# Reading a minibinder interface on phosphoribosylglycinamide formyltransferase

The starting design was a helical minibinder of 89 residues, set against bacterial phosphoribosylglycinamide formyltransferase with a long loop at the heart of the contact.

Target sequence: MGLKIGVLASGGGSNLQSILDACGEGRLDGKVLVVISDNPHAFALERACKYGAATVVIELDRGESREAHDEKIVAAMRGYGVDTIAMAGYMLMVTPVLLRAFPGRVLNIHPALLPSFPGLHVQKAAIDHGAKFSGCTVHFVDENMDTGPIIIQAVVPVRDDDTEKTLGARILREEHRIYPQALQYLAEGRLKIVGRRVLLMPQSPGSGALHNPAVSS

Starting binder: MNKEFRELAKEILEMYLKGKTIEEGIEEGSIAEDYIDDPEVFREILEKDPKRFFLYFFYALSKEEVKEILEEMKKKHPNINPEIVEILR

Predicted starting complex, target first:
Amino acid sequence: MGLKIGVLASGGGSNLQSILDACGEGRLDGKVLVVISDNPHAFALERACKYGAATVVIELDRGESREAHDEKIVAAMRGYGVDTIAMAGYMLMVTPVLLRAFPGRVLNIHPALLPSFPGLHVQKAAIDHGAKFSGCTVHFVDENMDTGPIIIQAVVPVRDDDTEKTLGARILREEHRIYPQALQYLAEGRLKIVGRRVLLMPQSPGSGALHNPAVSS
Amino acid sequence: MNKEFRELAKEILEMYLKGKTIEEGIEEGSIAEDYIDDPEVFREILEKDPKRFFLYFFYALSKEEVKEILEEMKKKHPNINPEIVEILR
Repeated sequence: MGLKIGVLASGGGSNLQSILDACGEGRLDGKVLVVISDNPHAFALERACKYGAATVVIELDRGESREAHDEKIVAAMRGYGVDTIAMAGYMLMVTPVLLRAFPGRVLNIHPALLPSFPGLHVQKAAIDHGAKFSGCTVHFVDENMDTGPIIIQAVVPVRDDDTEKTLGARILREEHRIYPQALQYLAEGRLKIVGRRVLLMPQSPGSGALHNPAVSS
Repeated sequence: MNKEFRELAKEILEMYLKGKTIEEGIEEGSIAEDYIDDPEVFREILEKDPKRFFLYFFYALSKEEVKEILEEMKKKHPNINPEIVEILR
């Protein structure tokens, strides 16, 4: 019924936390089943434990190919019954092994208005370039970094007195709004990929039950 | 080796050697915010468990990469704290 979410995280996991909160509060029709990290020290694993999601550490072994590492991730995600992968501060590049195992079901969030400012230090790049607007982007993941079809974006102003910290905090608040929203649209079956575009389909009248008289929620 | 992991680890160590807080490093643009999305959590970890804090950022680096970063930092900060060198060995 709802999404069966596996999260990839290497770090603190504030976007993981926003997804967990949205699930617990009923704003996202889904459940985080497992959090997988390449970093045994990631704070995201503690967030997962506190909310009752499984945790798995899959370190990148010395000399191991990225494809072999991703095979372990695929096996773990399938073992927990995951149907949707959310990348939330995952530091490793994913390979076609992972993408082909979950076609159209791997999402990421980036703290810029893609296609502008991919990569690191994006707030610094935006400020130094003199951008007047910045924001964040939720997108499907394809084989290239930060280039998959865009699901939803949030735009924020860049103020003359912004630092990376103040701009980053403004953007992060919007990340925590749009990432659960993108997942909710996916849960509703409302995302249609057409070439490079993701269209938001209306809820079908035939799929929405009407109640007469109304029932309480 | 991922260049982004090496650069981030180096930025974090330099921030610490300059006596900067994580929040100050982000505000000044000297460390990448992309991987520090909850600075209060990382500040608390640094205060209570500095070994865990540095292992978090240095975990994926080889011993050769860590040695190179330490050598570079010693040139820029000749009075590097011996405790940090021991943590990263």

The binder's first helix lay against target Met91, Leu120 and His121, and its second against Thr163 and Lys165. The central loop that followed reached from target His121 to Ser14, while the third and fourth helices covered the target's Asn39 to Arg47 stretch. All structures here, and all verdicts on whether a replacement helped binding, came from computation rather than measurement.

## The fourth helix and central loop

The first variant was Y35M+Y56A. Binder Tyr35 had rested on target Met91 and Leu120, and Tyr56 on target Gly11, Asn39, His41 and Ala42. The pair came out behind the start in the prediction. No reliable pose emerged; losing aromatic surface was a plausible cause, though neither replacement was tested alone.

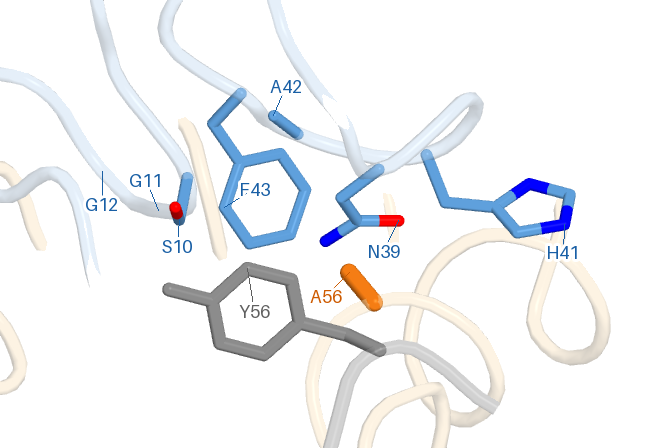
Y56A beside target Gly11, Asn39 and His41, with the old side chain gray, the new one orange and target residues blue. Each close-up shows one of several predicted models, with close polar atoms joined by dashes; the text counts only contacts that most of the models share.

Y59K put lysine in place of a fourth-helix tyrosine that leaned on target Pro40. It underperformed in silico, and its placement was uncertain. Aromatic rings stack well on proline, and a flexible, charged chain probably made a poor substitute.

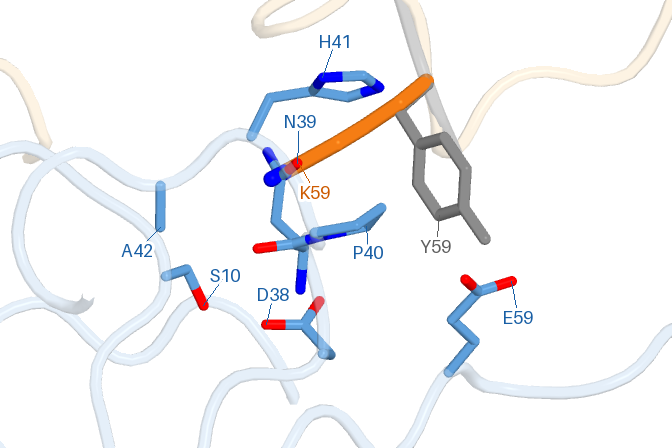
Y59K, overlaid on the earlier pose, near target Asn39 and Pro40.

E27K+D37I+Y59E changed that tyrosine along with binder Glu27, which touched target Thr163, and Asp37, which hydrogen-bonded to target Ser14. The result was a predicted loss, without a trustworthy pose. Isoleucine cannot form side-chain hydrogen bonds, which may have contributed.

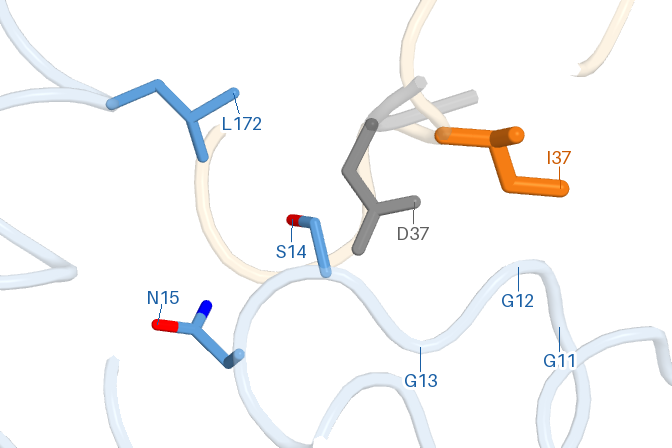
D37I, overlaid on the earlier pose, near target Gly13 and Ser14.

E27Y+Y59M altered the binder residues facing target Thr163 and Pro40. It fell behind in the prediction, leaving the start as the best design so far. The complex was too uncertain to show why, although every variant lacking binder Tyr59 had shared this fate.

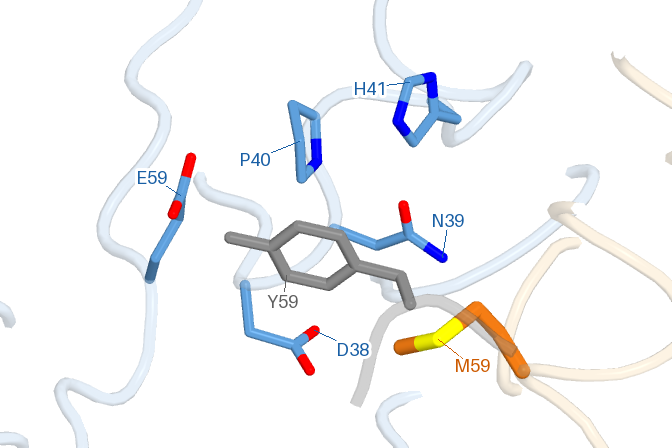
Y59M, overlaid on the earlier pose, near target Pro40 and His41.

G29D replaced a loop glycine that grazed target His121, Lys124 and Glu164. Predicted binding was essentially unchanged, and the replacement was not kept. The aspartate found no lasting partner and the binder sat differently, so the tie said little about the original pose.

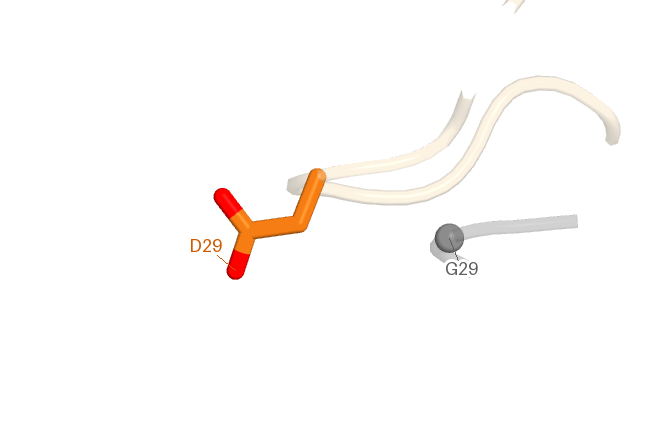
G29D, with the old binder overlaid on the new pose and no target residue near enough to draw.

I31F+E33Y+Y56M came next. Binder Ile31 had brushed target His121 and Glu164, Glu33 had rested on target Gly168, and Tyr56 had lain among target Gly11, Asn39, His41 and Ala42. This variant outperformed the start in silico and became the best design so far.

Binder Tyr33 spread across target Gly168, Ala169 and Leu172, a nonpolar helix face that probably suited a ring better than a carboxylate. Met56 kept the backbone hydrogen bond to target Asn39 and the contact with His41, while Phe31 stayed marginal. Binder Ile45 gained target Phe43, but binder Asp34 and Tyr35 left Leu120. No single replacement could be credited.

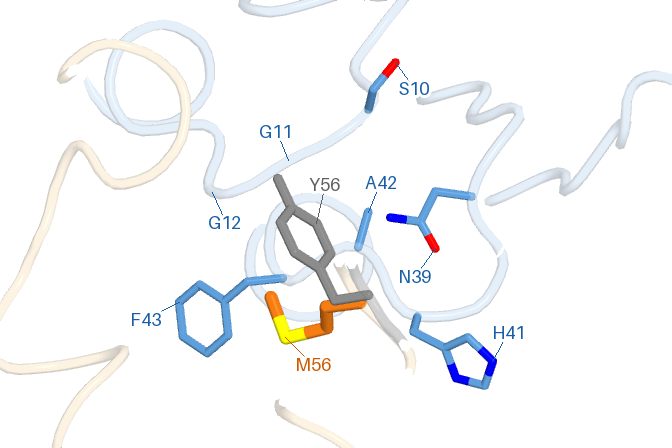
Y56M beside target Asn39, His41 and Ala42.

## The loop and the helices before it

On that background, E23M+Y35E changed binder Glu23, which lay against target Lys165, and Tyr35, now on target Gly11 and Met91. A large predicted loss followed. Met23 held no steady contact, Glu35 only skimmed target Gly11 to Gly13, and binder Glu27 and Tyr33 lost target Thr163 and Leu172, respectively. Either removing an acid beside a lysine or exchanging a packed ring for a charge could have been costly.

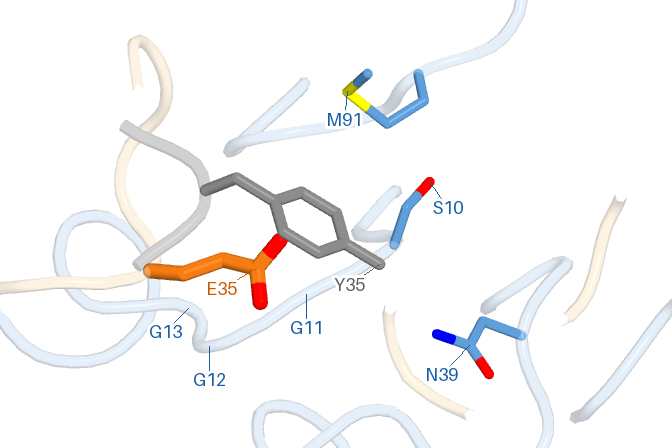
Y35E near target Gly11, Gly12 and Met91.

F31V shrank a binder residue that hardly reached target His121 and Glu164. It came out ahead in the prediction and was carried forward. Valine was equally peripheral, but binder Glu11 now pressed on target His121, Asp34 regained target Leu120, and Tyr33 made a backbone hydrogen bond to target Glu164. The smaller side chain may have let its neighbors settle.

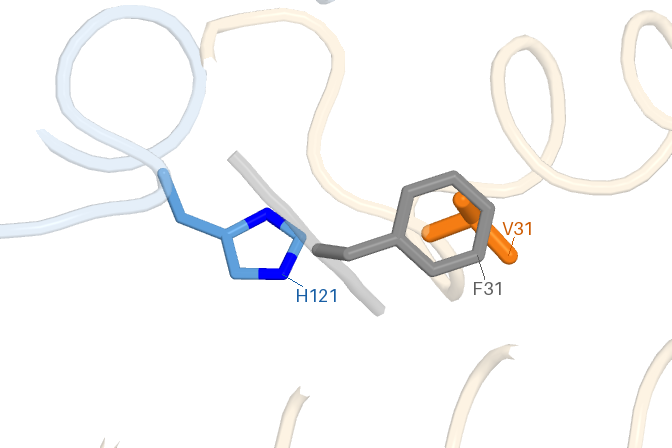
F31V beside target His121.

E11D shortened the first-helix glutamate that packed against and hydrogen-bonded to target His121. The prediction was about level, and Glu11 stayed. Aspartate scarcely reached the histidine, suggesting that this hydrogen bond was worth little overall.

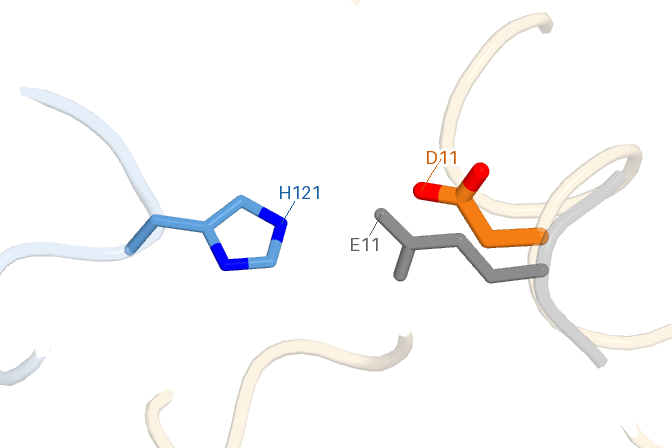
E11D beside target His121.

E4I+E28D replaced binder Glu4, which sat on target Leu120, and Glu28, which had no consistent partner. The pair brought a predicted gain and became the best design so far. Binder Ile4 and Leu8 now both met Leu120, while Asp28 only grazed target Glu164 and Tyr33 lost its bond there. Better hydrophobic packing around the target leucine seemed the likeliest reason, but the replacements were never separated.

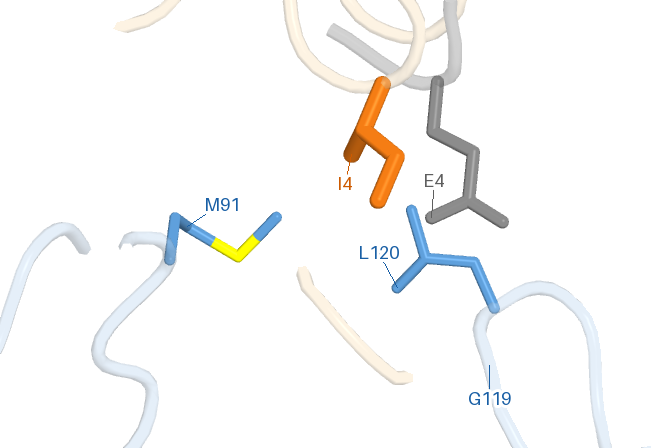
E4I near target Met91 and Leu120.

## The loop's aspartates and the flanking helices

D37N removed the charge from the binder aspartate that hydrogen-bonded to the backbone and side chain of target Ser14. It underperformed the best design so far in silico. Asn37 kept the side-chain bond and touched target Leu172, but lost the backbone bond, and binder Tyr35 let go of target Ser10 and Gly11. A carboxylate probably suited the backbone NH at the start of this target helix better than an amide did.

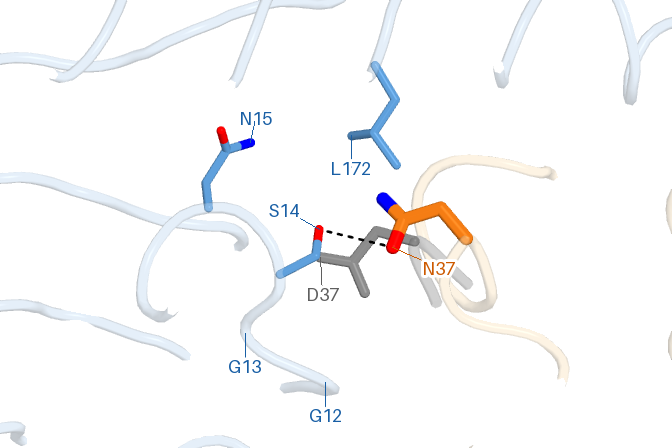
D37N near target Ser14 and Leu172.

In V31Y+D34N+L55H, the outgoing Val31 had brushed target His121 and Leu55 had rested on target His41. Binder Asp34 had touched target Leu120 and hydrogen-bonded to the backbone of His121 and Val122. The variant came out far behind in the prediction. His55 and Tyr31 kept the old contacts, but Asn34 merely skimmed target Gly11, Gly12 and Met91, and binder Leu8, Glu27 and Ala32 lost packing. The loop had apparently shifted, though the responsible replacement was unclear.

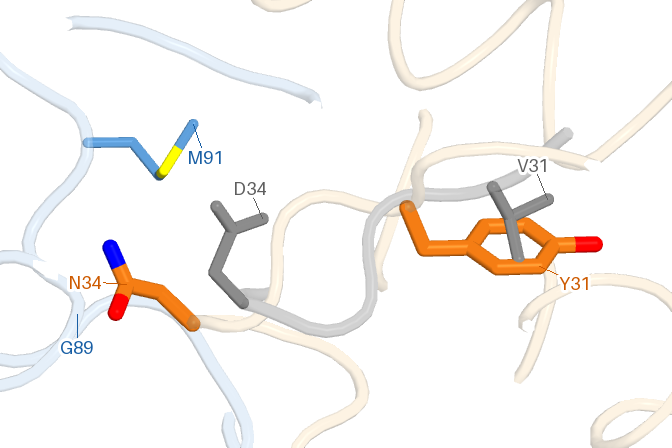
D34N and V31Y, with the old binder overlaid on the new pose, and target Gly89 and Met91.

F5Q+M56Y changed binder Phe5, which covered target Met91 and Leu92, and restored tyrosine where Met56 met target Asn39 and His41. The predicted loss was large. Tyr56 recovered target Gly11 and Ala42 and hydrogen-bonded to the Gly12 backbone, yet Gln5 retained only Met91, and binder Leu8, Glu27 and Tyr33 lost contacts. A polar residue on a greasy patch was a reasonable suspect, although the tyrosine could also have hurt.

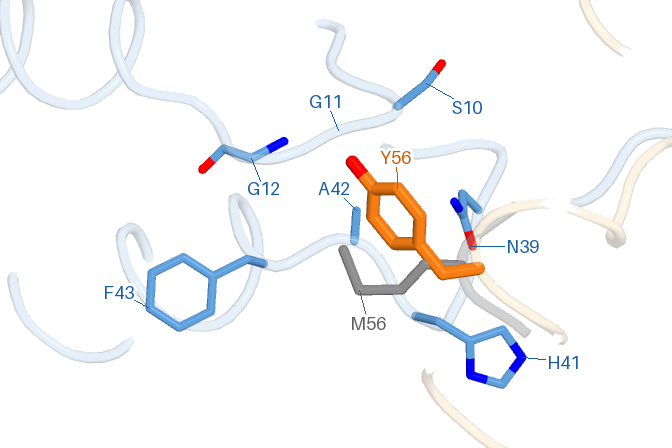
M56Y among target Gly11, Gly12, Asn39 and His41.

G29A+D38E enlarged the binder glycine near target His121, Lys124 and Glu164, and lengthened binder Asp38, which formed a salt bridge with target Arg47. It underperformed heavily in silico. The bridge survived, but Ala29 had no stable contact, and binder Ile26, Glu27 and Ala32 lost packing on target Lys165, Thr163 and His121. A stiffer loop or a longer acid might have displaced them.

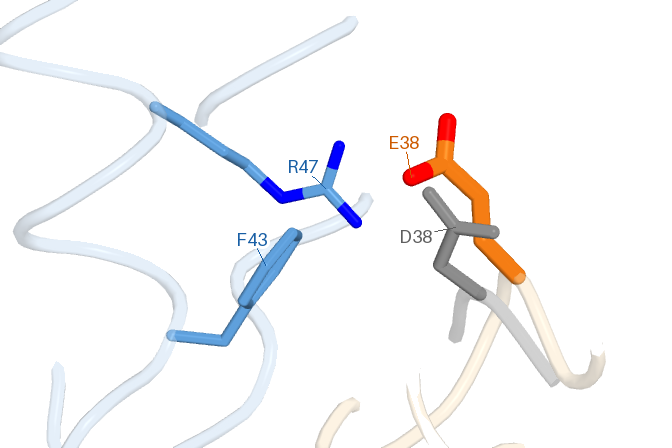
D38E, with the old binder overlaid on the new pose, near target Phe43 and Arg47.

D34M put a nonpolar chain where binder Asp34 met target Leu120 and the His121 and Val122 backbone. It roughly tied in the prediction and was not adopted. Met34 nestled against target Pro111, Leu120 and Val122, so new packing may have offset the lost hydrogen bonds.

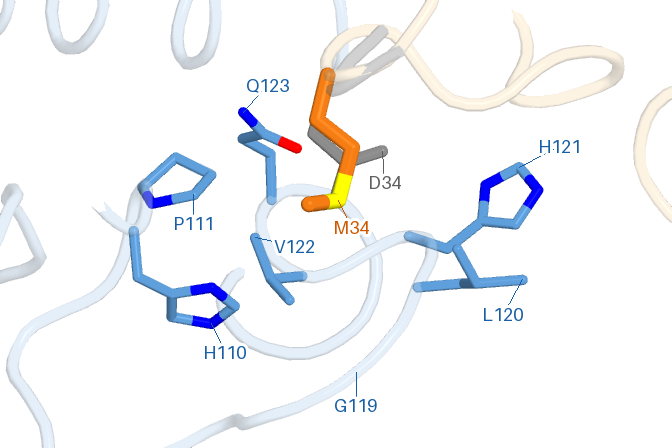
D34M among target Pro111, Leu120 and Val122.

## The interface as a whole

The overall best design carried E4I+E28D+I31V+E33Y+Y56M. It came out far ahead of the start in the prediction, with a confidently modelled interface.

Final binder: MNKIFRELAKEILEMYLKGKTIEEGIEDGSVAYDYIDDPEVFREILEKDPKRFFLMFFYALSKEEVKEILEEMKKKHPNINPEIVEILR

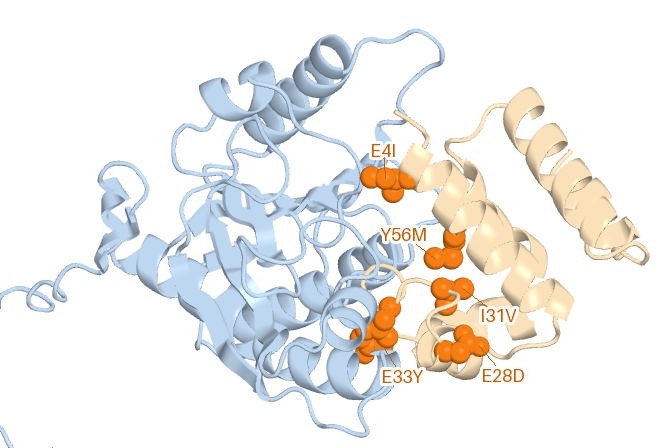
The final complex, with the target pale blue, the binder pale orange and side chains that differ from the start as orange spheres.

The predictions favored nonpolar cover for target Met91, Leu92 and Leu120, supplied by binder Ile4, Phe5, Leu8 and Tyr35. They also favored designs with Tyr33 on the target's Gly168 to Leu172 face and Met56 beside target His41, although this evidence came from combined replacements. Single replacements gave clearer support for binder Asp37 against target Ser14, Tyr59 by the target's Asp38 to Pro40 loop, and valine over phenylalanine at position 31.

Binder position 34 accepted either a hydrogen-bonding aspartate or a packing methionine, and position 11 accepted either acid. The predictions disfavored neutralizing Asp37 and variants that put polar or charged residues in place of the rings at 5, 35 and 59. Loop changes called for particular care, since a variant could keep its salt bridge to target Arg47 and still lose packing elsewhere.